The target is a protein from Bacillota annotated as containing an RNA polymerase sigma factor 70 region 4 type 2 domain, and the sequence shown may be just that one domain. Sigma factors help bacterial RNA polymerase recognize promoters. The structures and the binding outcomes discussed here are all computed; nothing has been measured.

Target sequence: MDEKVVEASYLAYAQPLFLYALSLTKDEQKAEQLVSDAYYKLLCQAQAPAQIKFWLLRVVKTSFIDHYRRQKYRQTINLAQQQATFTPSFEVAILQKERNRRLYFAILSLKYPYNELILLFYFADCSTAELAQYFQLSINQVRVYLHRARKQLREVLADEN

The binder is a 63-residue minibinder, and its second and third helices do most of the touching. The site they cover is mixed. One part is greasy, with the target's Ile94, Leu103, Phe121, Tyr122 and Phe123. Around it sits a lot of positive charge: Lys97, Arg99, Arg102, Arg143, Arg150, Lys151 and Arg154, with His147 among them. A loop carrying Asp125, Ser127 and Thr128 adds a small acidic and polar corner.

Starting design: MNKAEKILEKFKSGKLTRSEMQEAILELFFIFSSPEISEEEFEKQDRQIHELKDKKHEYLDKQ

Predicted structure:
């Protein structure tokens, strides 16, 4: 793949792709590895995928399932050292604002598929049509699910007050 | 003019960058997710957010 195409894709999608990866791993270092791996695989493509953003999202999800979901065999590290003080090690500009962090973590508290749908809609810049294609749903189903996700999120944000 | 109305006005101006449009959408989402908003207002604003997202994609596609 032309390195300039990969670089442009990185500038456009790396931040939302990282936020998606982080929602899966709940671990910054693993999320960074998933994003890096996805862009390495993109660089290795002979031709640019028709929809680079969706291709990257798919690669991140597939790599997460294949690599990190099986981590239950690796319980040699003290769990106290894995305490979730969410402070990104690299600067994620959109999460620097407390409002956006509150929204992000409230979204993570929702159950599948609501957490992924609303995350991709608000943080990964996905349209309803794009979500319909990604999840193999009709546009109306996506709108219903997004409405339900927003109602659940409203309740979560109210409880935090 | 309240904060949500000011944000909508900025969006309609067509002068926002891609990053500014993203921030505006998140700010509206947070405001309209507040427990102080009535159910009727929530339903109205839910439709407005979808319309703004569609306009953002159309605007970016024309550039």

In the starting model, binder helix 2 lays Leu26, Phe29 and Phe30 over the greasy part, while Glu23 and Glu27 pair with target Lys97 and Arg99. Helix 3 brings Glu39 and Asp46 to the arginine-rich stretch and Lys53 and Lys56 to Asp125. Each design below is compared with the parent, meaning the best design so far.

Q: Should the combined substitution of glutamine 22 to glutamate, phenylalanine 30 to histidine, serine 34 to asparagine and phenylalanine 42 to leucine be considered a gain-of-binding variant?

A: No, it is predicted to lose binding, so the starting design remains the parent. There, binder Phe30 lies against the target's Arg99 and Leu103, Phe42 covers Arg150, Lys151 and Arg154, and Gln22 hydrogen-bonds to the backbone of Tyr122. The model can't place the variant with confidence, so its new contacts are unknown. One plausible reason is that histidine and leucine offer less greasy, aromatic surface than the two phenylalanines, but the four changes can't be separated.

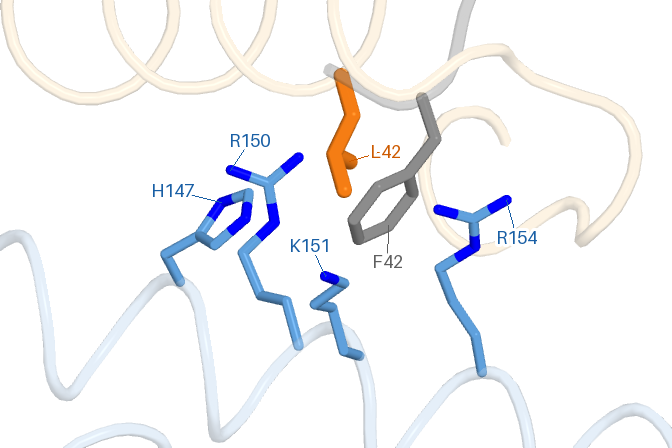
Phenylalanine 42 to leucine, with the old side chain in gray, the new one in orange and the target's His147, Arg150, Lys151 and Arg154 in blue. Each close-up shows one of several predicted models, with close polar atoms joined by dashes; the text goes by what most predictions agree on, which may be fewer bonds.

Q: If we change glutamate 39 to phenylalanine, lysine 53 to glutamate and lysine 56 to glutamate, do we lose affinity?

A: Yes, predicted affinity falls, and the parent stays. All three sites are on binder helix 3. In the parent, Lys53 and Lys56 both form salt bridges with the target's Asp125, and Glu39 pairs with Lys151 and Arg154. No reliable placement emerges for the variant. The likely trouble is charge: two glutamates would face an aspartate that had been paired with lysines, while the phenylalanine gives up a negative charge beside two positive residues.

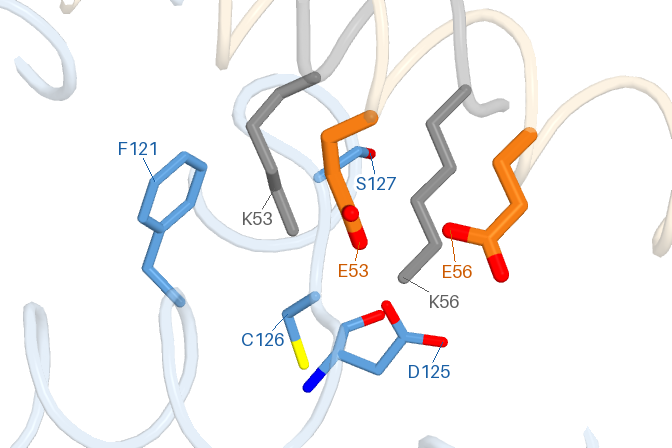
Lysine 53 to glutamate and lysine 56 to glutamate, drawn with the target's Phe121, Asp125, Cys126 and Ser127.

Q: In which direction does the set leucine 26 to alanine, phenylalanine 30 to glutamate, proline 35 to alanine and glutamate 43 to glutamine push binding?

A: Downward, according to the prediction, and the parent is kept. Leu26 sits in the middle of helix 2 and fills the space against the target's Ile94, Tyr122 and Phe123. Phe30 covers Arg99 and Leu103, Pro35 touches Ala158, and Glu43 hydrogen-bonds to His147. The variant's own pose is too uncertain to read. Alanine is much smaller than leucine, so lost greasy contact at position 26 probably contributes, though the share of each change is unknown.

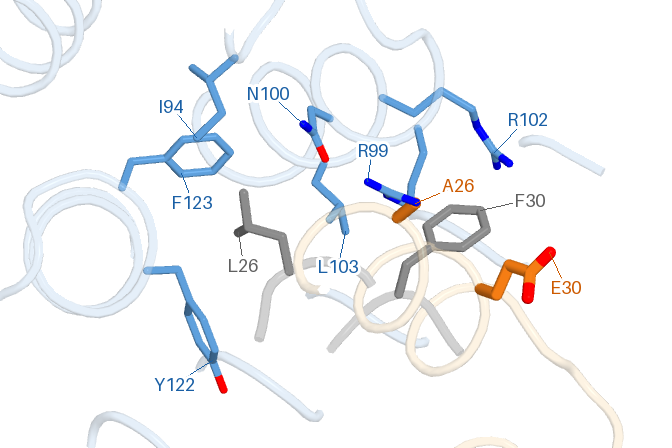
Leucine 26 to alanine and phenylalanine 30 to glutamate, with the variant laid onto the earlier design's pose beside the target's Ile94, Arg99, Asn100, Arg102, Leu103, Tyr122 and Phe123.

Q: True or false: the variant with arginine 18 to valine, glutamate 23 to glutamine, phenylalanine 30 to tyrosine and phenylalanine 42 to methionine would outperform the parent in binding the target.

A: True, it is predicted to outperform it, and all four substitutions carry forward. Some contacts are given up: Val18 no longer pairs with the target's Asp125, and Gln23 keeps its hydrogen bond to Asn100 but not the salt bridges to Lys97 and Arg99. Others are gained. Tyr30 still covers Arg99 and Leu103 and adds a hydrogen bond to Arg102, while Met42 keeps the contacts of Phe42 and reaches His147 too. Tyrosine's mix of aromatic ring and polar hydroxyl may suit this spot, but the gain belongs to the set.

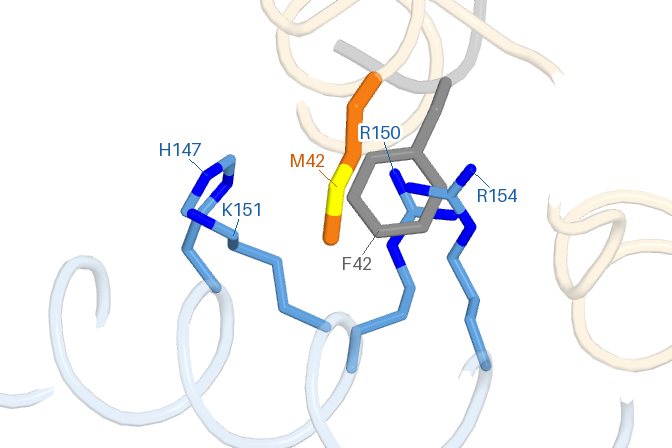
Phenylalanine 42 to methionine, shown with the target's His147, Arg150, Lys151 and Arg154.

Q: How does the variant with methionine 42 changed back to phenylalanine stack up against the new parent on binding?

A: Behind it, by prediction, so methionine stays for now. This is a single substitution, so the effect belongs to position 42 in this setting. Phe42 still rests on the target's Arg150, Lys151 and Arg154 but loses contact with His147, along with a hydrogen bond from the binder's own backbone to Arg150. Nearby, Glu39 regains a salt bridge with Arg154 and Glu43 a hydrogen bond with His147. With contacts both lost and won, the picture doesn't clearly explain the drop.

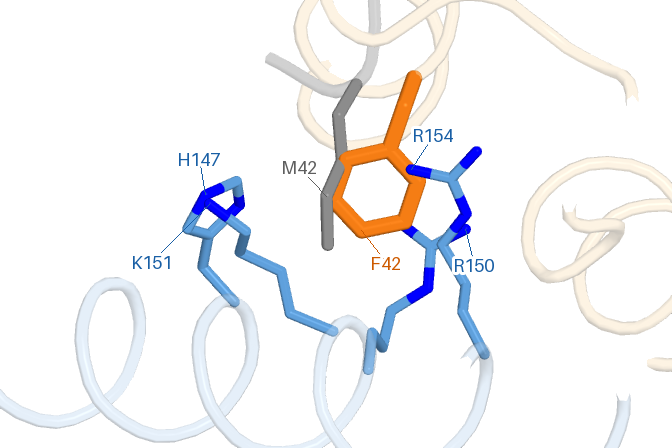
Methionine 42 to phenylalanine, shown with the target's His147, Arg150, Lys151 and Arg154.

Q: Would the aspartate 46 to serine variant bind the target better or worse than the parent?

A: Worse than the reference, the model predicts, and aspartate is kept. Asp46 lies midway along helix 3, where it forms a salt bridge with the target's Arg150 and a hydrogen bond with His147. The variant has no trustworthy pose, but the chemistry offers a simple inference: serine is polar yet uncharged, so it can't replace the salt bridge. Since nothing else changes, the loss is tied to this residue.

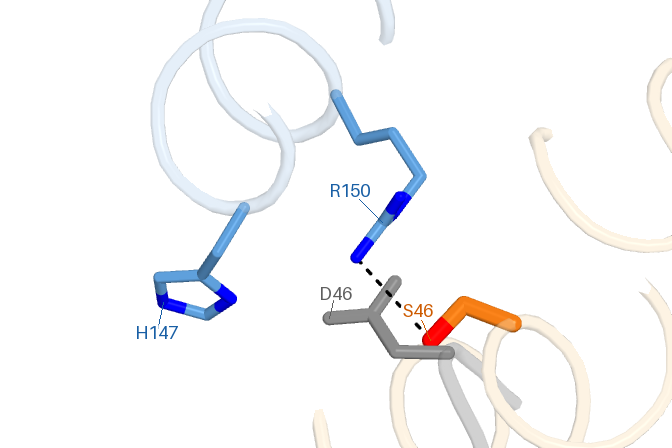
Aspartate 46 to serine, beside the target's His147 and Arg150.

Q: Should histidine 50 to aspartate be considered a gain-of-binding variant?

A: Yes, it is predicted to gain binding, and Asp50 joins the parent. Histidine 50, one turn further along helix 3 from Asp46, leans on the target's Phe121. Aspartate instead settles by the loop, touching Ser127 and Thr128 and hydrogen-bonding to both the side chain and the backbone of Thr128. The whole pose shifts as well, and Phe29 picks up Leu157 while giving up Ile118. A small acidic side chain probably fits this polar corner better than a ring does, although the shift may account for part of the gain.

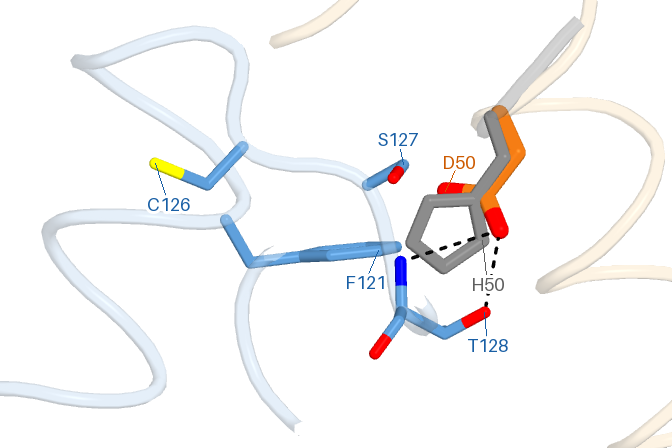
Histidine 50 to aspartate, with the old binder laid onto the new pose near the target's Phe121, Cys126, Ser127 and Thr128.

Q: If we combine methionine 21 to phenylalanine, methionine 42 to phenylalanine and lysine 56 to glutamine, do we lose affinity?

A: No, we are predicted to gain it, and all three substitutions enter the parent. In the shifted pose, Met42 had kept only the target's His147; Phe42 now covers Arg150, Lys151 and Arg154. Residue 21 has no steady contact with the target before or after. Gln56 gives up the salt bridge to Asp125 and just grazes it. The pose moves again, and Tyr30 gains hydrogen bonds to Asn100. Broader aromatic cover at position 42 may help here, even though the same swap lost on its own in the earlier parent, so its value seems to depend on context.

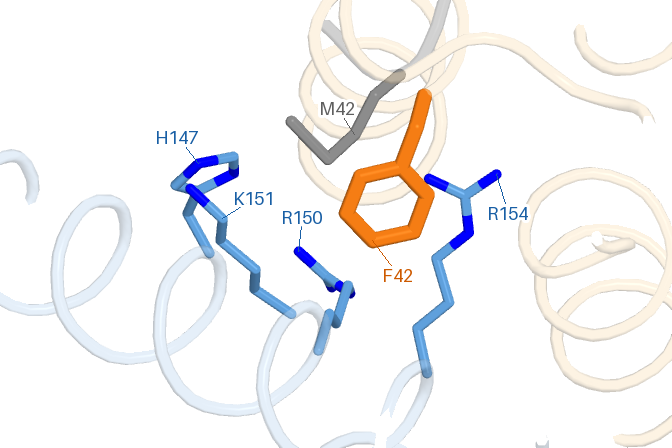
Methionine 42 to phenylalanine, with the old binder laid onto the new pose beside the target's His147, Arg150, Lys151 and Arg154.

Q: In which direction does lysine 10 to alanine push binding?

A: Nowhere; it is predicted to stay put, and the parent is left unchanged. Lysine 10 is on helix 1, away from the interface, and neither it nor the alanine has a steady contact with the target. A near-zero effect is what one would expect from a residue that isn't involved.

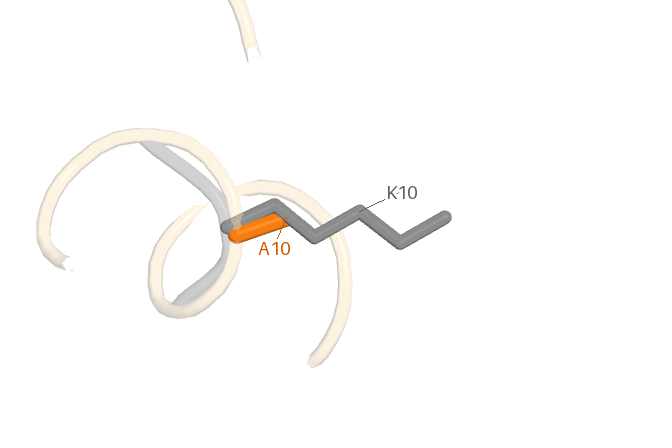
Lysine 10 to alanine, where no target residue is close enough to be drawn.

Q: True or false: the variant with phenylalanine 29 to glycine, serine 33 to valine and aspartate 46 to serine would outperform the parent in binding the target.

A: False, it is predicted to underperform by a wide margin, and the parent holds. Phe29 had covered the target's Leu103, Tyr122, Arg150 and Leu153; Gly29 only grazes Tyr122. Val33 adds greasy contact with Arg150, Leu153, Arg154 and Leu157 but loses the hydrogen bond from the binder's backbone to Arg154. Ser46 gives up the salt bridge to Arg150 and the hydrogen bond to His147. Losing the charge at position 46 is a likely contributor, since that change also lost alone; how much the other two add is unclear.

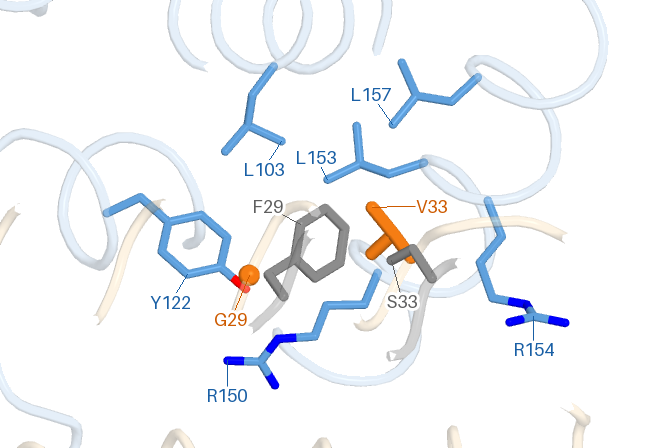
Phenylalanine 29 to glycine and serine 33 to valine, among the target's Leu103, Tyr122, Arg150, Leu153, Arg154 and Leu157.

Q: How does the variant with leucine 26 to isoleucine, glutamate 27 to methionine, aspartate 50 to tyrosine and aspartate 54 to glutamate stack up against the parent on binding?

A: Far behind it, by prediction, so none of the four is kept. Tyr50 moves to the target's Phe121 and Leu146, abandoning the salt bridge that Asp50 makes with Arg150. Glu54 keeps a hydrogen bond to Thr128 but loses the salt bridge with Arg143. Met27 still touches Arg99, without the former charge pairing. Ile26 keeps Ile94 but trades Tyr122 for Phe123. The common thread is probably lost negative charge opposite arginines, though no single change can be blamed.

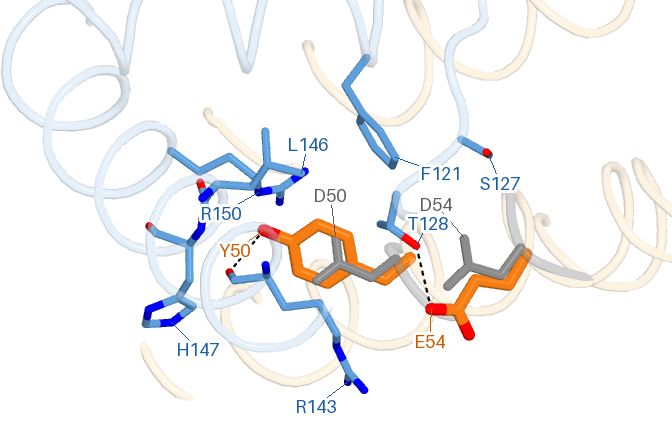
Aspartate 50 to tyrosine and aspartate 54 to glutamate, with the target's Phe121, Ser127, Thr128, Arg143, Leu146, His147 and Arg150.

Q: Would the variant with glutamine 22 to asparagine, serine 33 to valine and aspartate 46 to serine bind the target better or worse than the parent?

A: Worse than the reference, as predicted, and the parent stands. Asn22 keeps the contact with the target's Asp125 that Gln22 had, so that change looks mild. Val33 touches Arg154 and Leu157 but loses the backbone hydrogen bond to Arg154. Ser46 still leans on Arg150, without the salt bridge or the hydrogen bond to His147. The missing charge at position 46 again fits the result, though the set as a whole carries the loss.

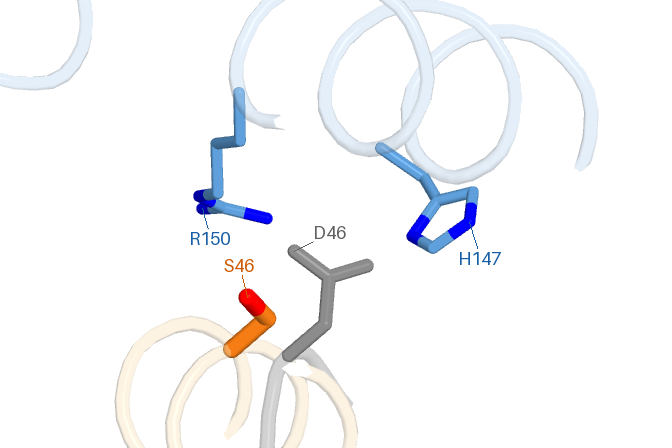
Aspartate 46 to serine in this variant, beside the target's His147 and Arg150.

Q: Should the set glutamine 22 to isoleucine, tyrosine 30 to histidine and serine 34 to leucine be considered a gain-of-binding variant?

A: No, it is predicted to lose a great deal of binding, and the parent is retained. Tyr30 is busy in the parent: it covers the target's Arg99 and Leu103 and hydrogen-bonds to Asn100 and to the backbone of Arg99 and Asn100. Ser34, in the loop after helix 2, offers its backbone to Arg154. The variant has no dependable pose. Histidine's smaller ring, without tyrosine's hydroxyl, may serve this spot poorly, but the three changes arrive together.

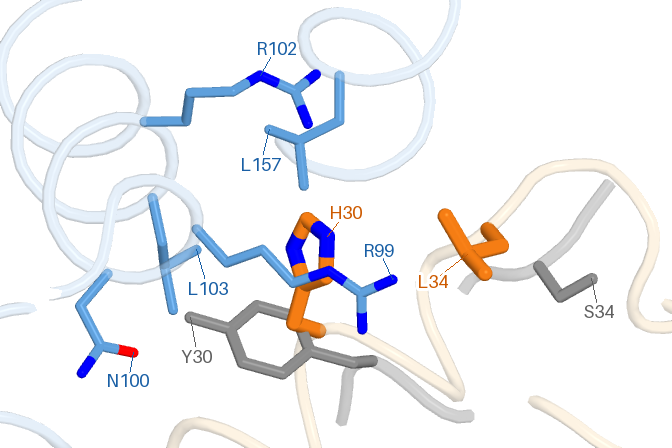
Tyrosine 30 to histidine and serine 34 to leucine, near the target's Arg99, Asn100, Arg102, Leu103 and Leu157.

Q: If we make glutamine 23 to tyrosine, phenylalanine 29 to glutamate, phenylalanine 42 to methionine and isoleucine 49 to leucine together, do we lose affinity?

A: Yes, predicted affinity falls sharply, and the parent stays as it is. Gln23 had hydrogen-bonded to the target's Asn100, Phe29 had rested on Leu103, Tyr122, Arg150 and Leu153, and Ile49 had touched Phe121. The variant can't be placed with confidence. A charged glutamate is a poor match for the greasy neighbors of position 29, which may be part of the answer; the rest can't be untangled.

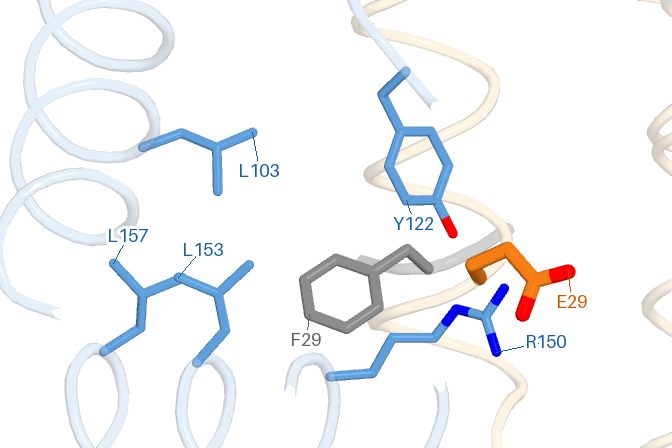
Phenylalanine 29 to glutamate, with the target's Leu103, Tyr122, Arg150, Leu153 and Leu157.

Q: In which direction does the set lysine 10 to alanine, valine 18 to arginine, glutamine 23 to glutamate and phenylalanine 29 to glycine push binding?

A: Upward, the model predicts, and all four substitutions join the parent. Arg18 and Glu23 restore starting residues. Arg18 again forms a salt bridge with the target's Asp125, and Glu23 pairs with Lys97 while keeping the hydrogen bond to Asn100. Gly29 gives up nearly all of the contact Phe29 had, and Tyr30 loses its hydrogen bonds to Asn100 and to the backbone of Arg99 and Asn100. Ala10 touches nothing. Two new opposite-charge pairs are the most natural explanation, though the gain is shared by the set, and why losing Phe29 is tolerated isn't evident from the contacts.

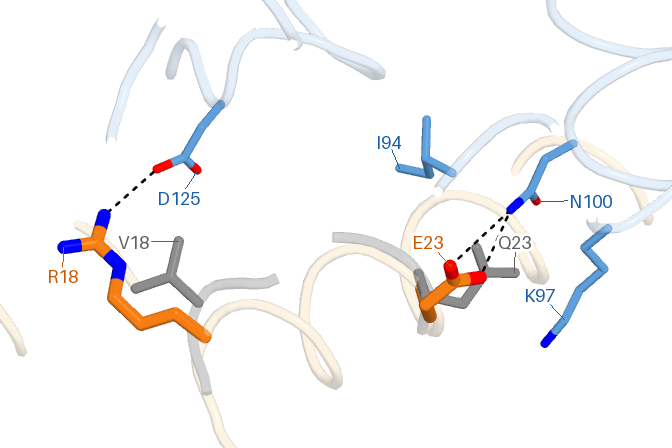
Glutamine 23 to glutamate and valine 18 to arginine, beside the target's Ile94, Lys97, Asn100 and Asp125.

Q: True or false: the variant with glutamate 23 to arginine, glutamate 39 to alanine, arginine 47 to asparagine and isoleucine 49 to phenylalanine would outperform the parent in binding the target.

A: False, it is predicted to underperform badly, and the parent is unchanged. Arg23 loses the salt bridge to the target's Lys97 and the hydrogen bond to Asn100, and finds no steady partner. Asn47 does remove a positive charge that sat close to Arg143, and Phe49 even adds Tyr122 to its contacts with Phe121 and Arg150. Those apparent improvements don't rescue the set. Placing a positive side chain near Lys97 is the likeliest problem.

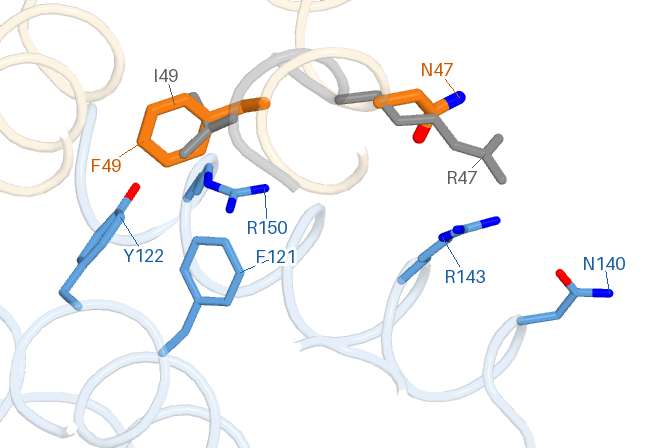
Isoleucine 49 to phenylalanine and arginine 47 to asparagine, with the target's Phe121, Tyr122, Asn140, Arg143 and Arg150.

Q: How does the variant with glutamate 39 to arginine, glutamate 43 to phenylalanine, isoleucine 49 to valine and aspartate 50 to glutamate stack up against the parent on binding?

A: Far behind it, in the prediction, and nothing carries forward. Glu50 looks good on paper, with salt bridges to both Arg143 and Arg150 of the target. Phe43, however, keeps only packing against His147, losing a hydrogen bond there and a salt bridge with Lys151. The smaller Val49 drops Arg150, and Arg39 has no steady contact. Taking negative charge away from a positively charged surface probably outweighs what Glu50 adds.

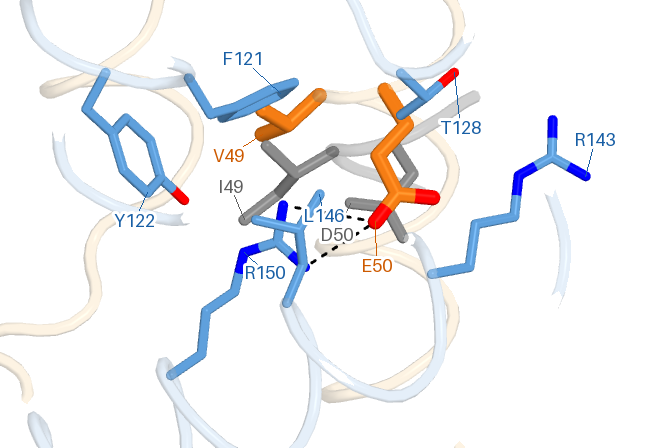
Aspartate 50 to glutamate and isoleucine 49 to valine, near the target's Phe121, Tyr122, Thr128, Arg143, Leu146 and Arg150.

Q: Would the variant with arginine 18 to tyrosine, glutamate 39 to methionine, glutamate 43 to isoleucine and lysine 53 to leucine bind the target better or worse than the parent?

A: Much worse than the reference, by prediction, so the parent remains. Three of the replaced residues do clear work: Arg18 pairs with the target's Asp125, Glu43 pairs with Lys151 and hydrogen-bonds to His147, and Lys53 hydrogen-bonds to the backbone of Phe121 and Cys126. Glu39 makes only marginal contact. The variant's pose is unreliable, but its greasy side chains at 43 and 53 can't form those polar links, which may explain much of the fall.

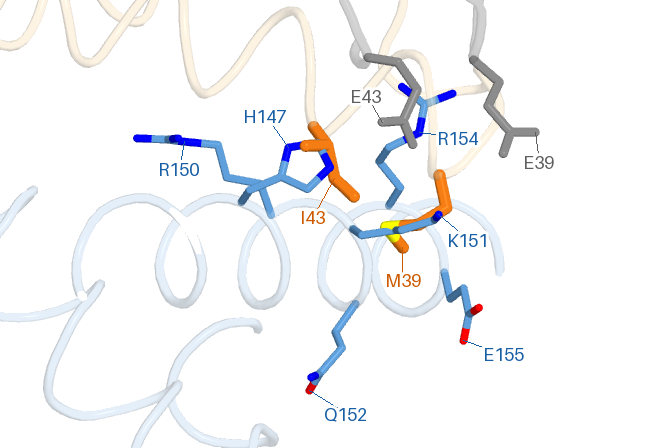
Glutamate 39 to methionine and glutamate 43 to isoleucine, with the variant laid onto the earlier design's pose beside the target's His147, Arg150, Lys151, Gln152, Arg154 and Glu155.

Q: Should the set glutamate 23 to aspartate, leucine 26 to isoleucine, glutamate 27 to asparagine and tyrosine 30 to aspartate be considered a gain-of-binding variant?

A: No, it is predicted to lose binding, and the parent is kept. Asp23 holds on to the target's Lys97 and Asn100, Ile26 keeps all its neighbors and adds Leu103, and Asn27 still touches Arg99. The clear gap is at position 30, where Asp30 has no steady contact in place of tyrosine's cover over Arg99 and Leu157. Losing that large aromatic surface is the likeliest cause, although backbone hydrogen bonds from Phe32 and Ser34 to Arg154 vanish too.

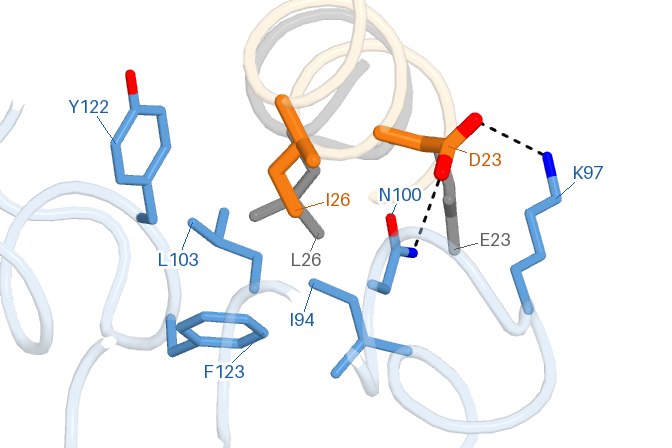
Leucine 26 to isoleucine and glutamate 23 to aspartate, with the target's Ile94, Lys97, Asn100, Leu103, Tyr122 and Phe123.

The best design overall is therefore the parent that gained Ala10, Arg18, Glu23 and Gly29. It is predicted to bind far better than the starting design, and its modelled interface is confident. Compared with the start, it carries alanine 10, phenylalanine 21, glycine 29, tyrosine 30, aspartate 50 and glutamine 56.

Final design: MNKAEKILEAFKSGKLTRSEFQEAILELGYIFSSPEISEEEFEKQDRQIDELKDKQHEYLDKQ

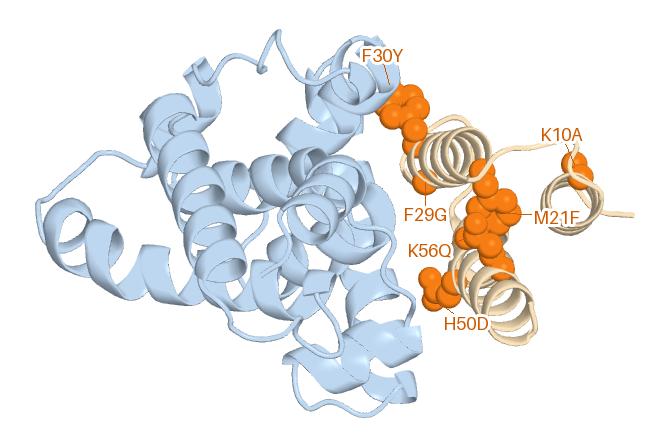
The whole final complex, with the target in pale blue, the binder in pale orange and the side chains that differ from the start as orange spheres.

What does this target want from a binder? Above all, the predictions favor negative charge on helix 3 facing the target's arginines. Position 46 is the clearest case: aspartate pairs with Arg150, and serine loses both alone and in company. Position 50 also favors aspartate, which beats histidine in a direct swap; tyrosine and glutamate there appear only in losing sets. Aspartate 54, which reaches Arg143 and Thr128, and glutamate 43, which reaches His147 and Lys151, look worth keeping, with less certainty because their replacements were always grouped.

Near the target's Asp125 the preference flips. Lysine 53 and arginine 18 suit this corner, and acids are best avoided. Arginine 18 isn't essential, since valine was carried for a while in improving designs, and glutamine is tolerated at position 56.

On helix 2, position 23 favors glutamate by Lys97 and Asn100. Glutamine can serve, but arginine looks like a poor choice. Leucine 26 fills the greasy patch, and position 30 seems to want a large aromatic side chain, preferably tyrosine; histidine, glutamate and aspartate all sit in losing sets. Position 42 favors a bulky greasy residue, with phenylalanine or methionine ahead depending on the surrounding pose. Position 29 is more forgiving than its contacts suggest, as glycine is accepted in the best design.

The broader lesson is to match charge first, fill the greasy patch second, and distrust a variant that merely adds contacts. Several losing designs gained some while giving up a key charge pair.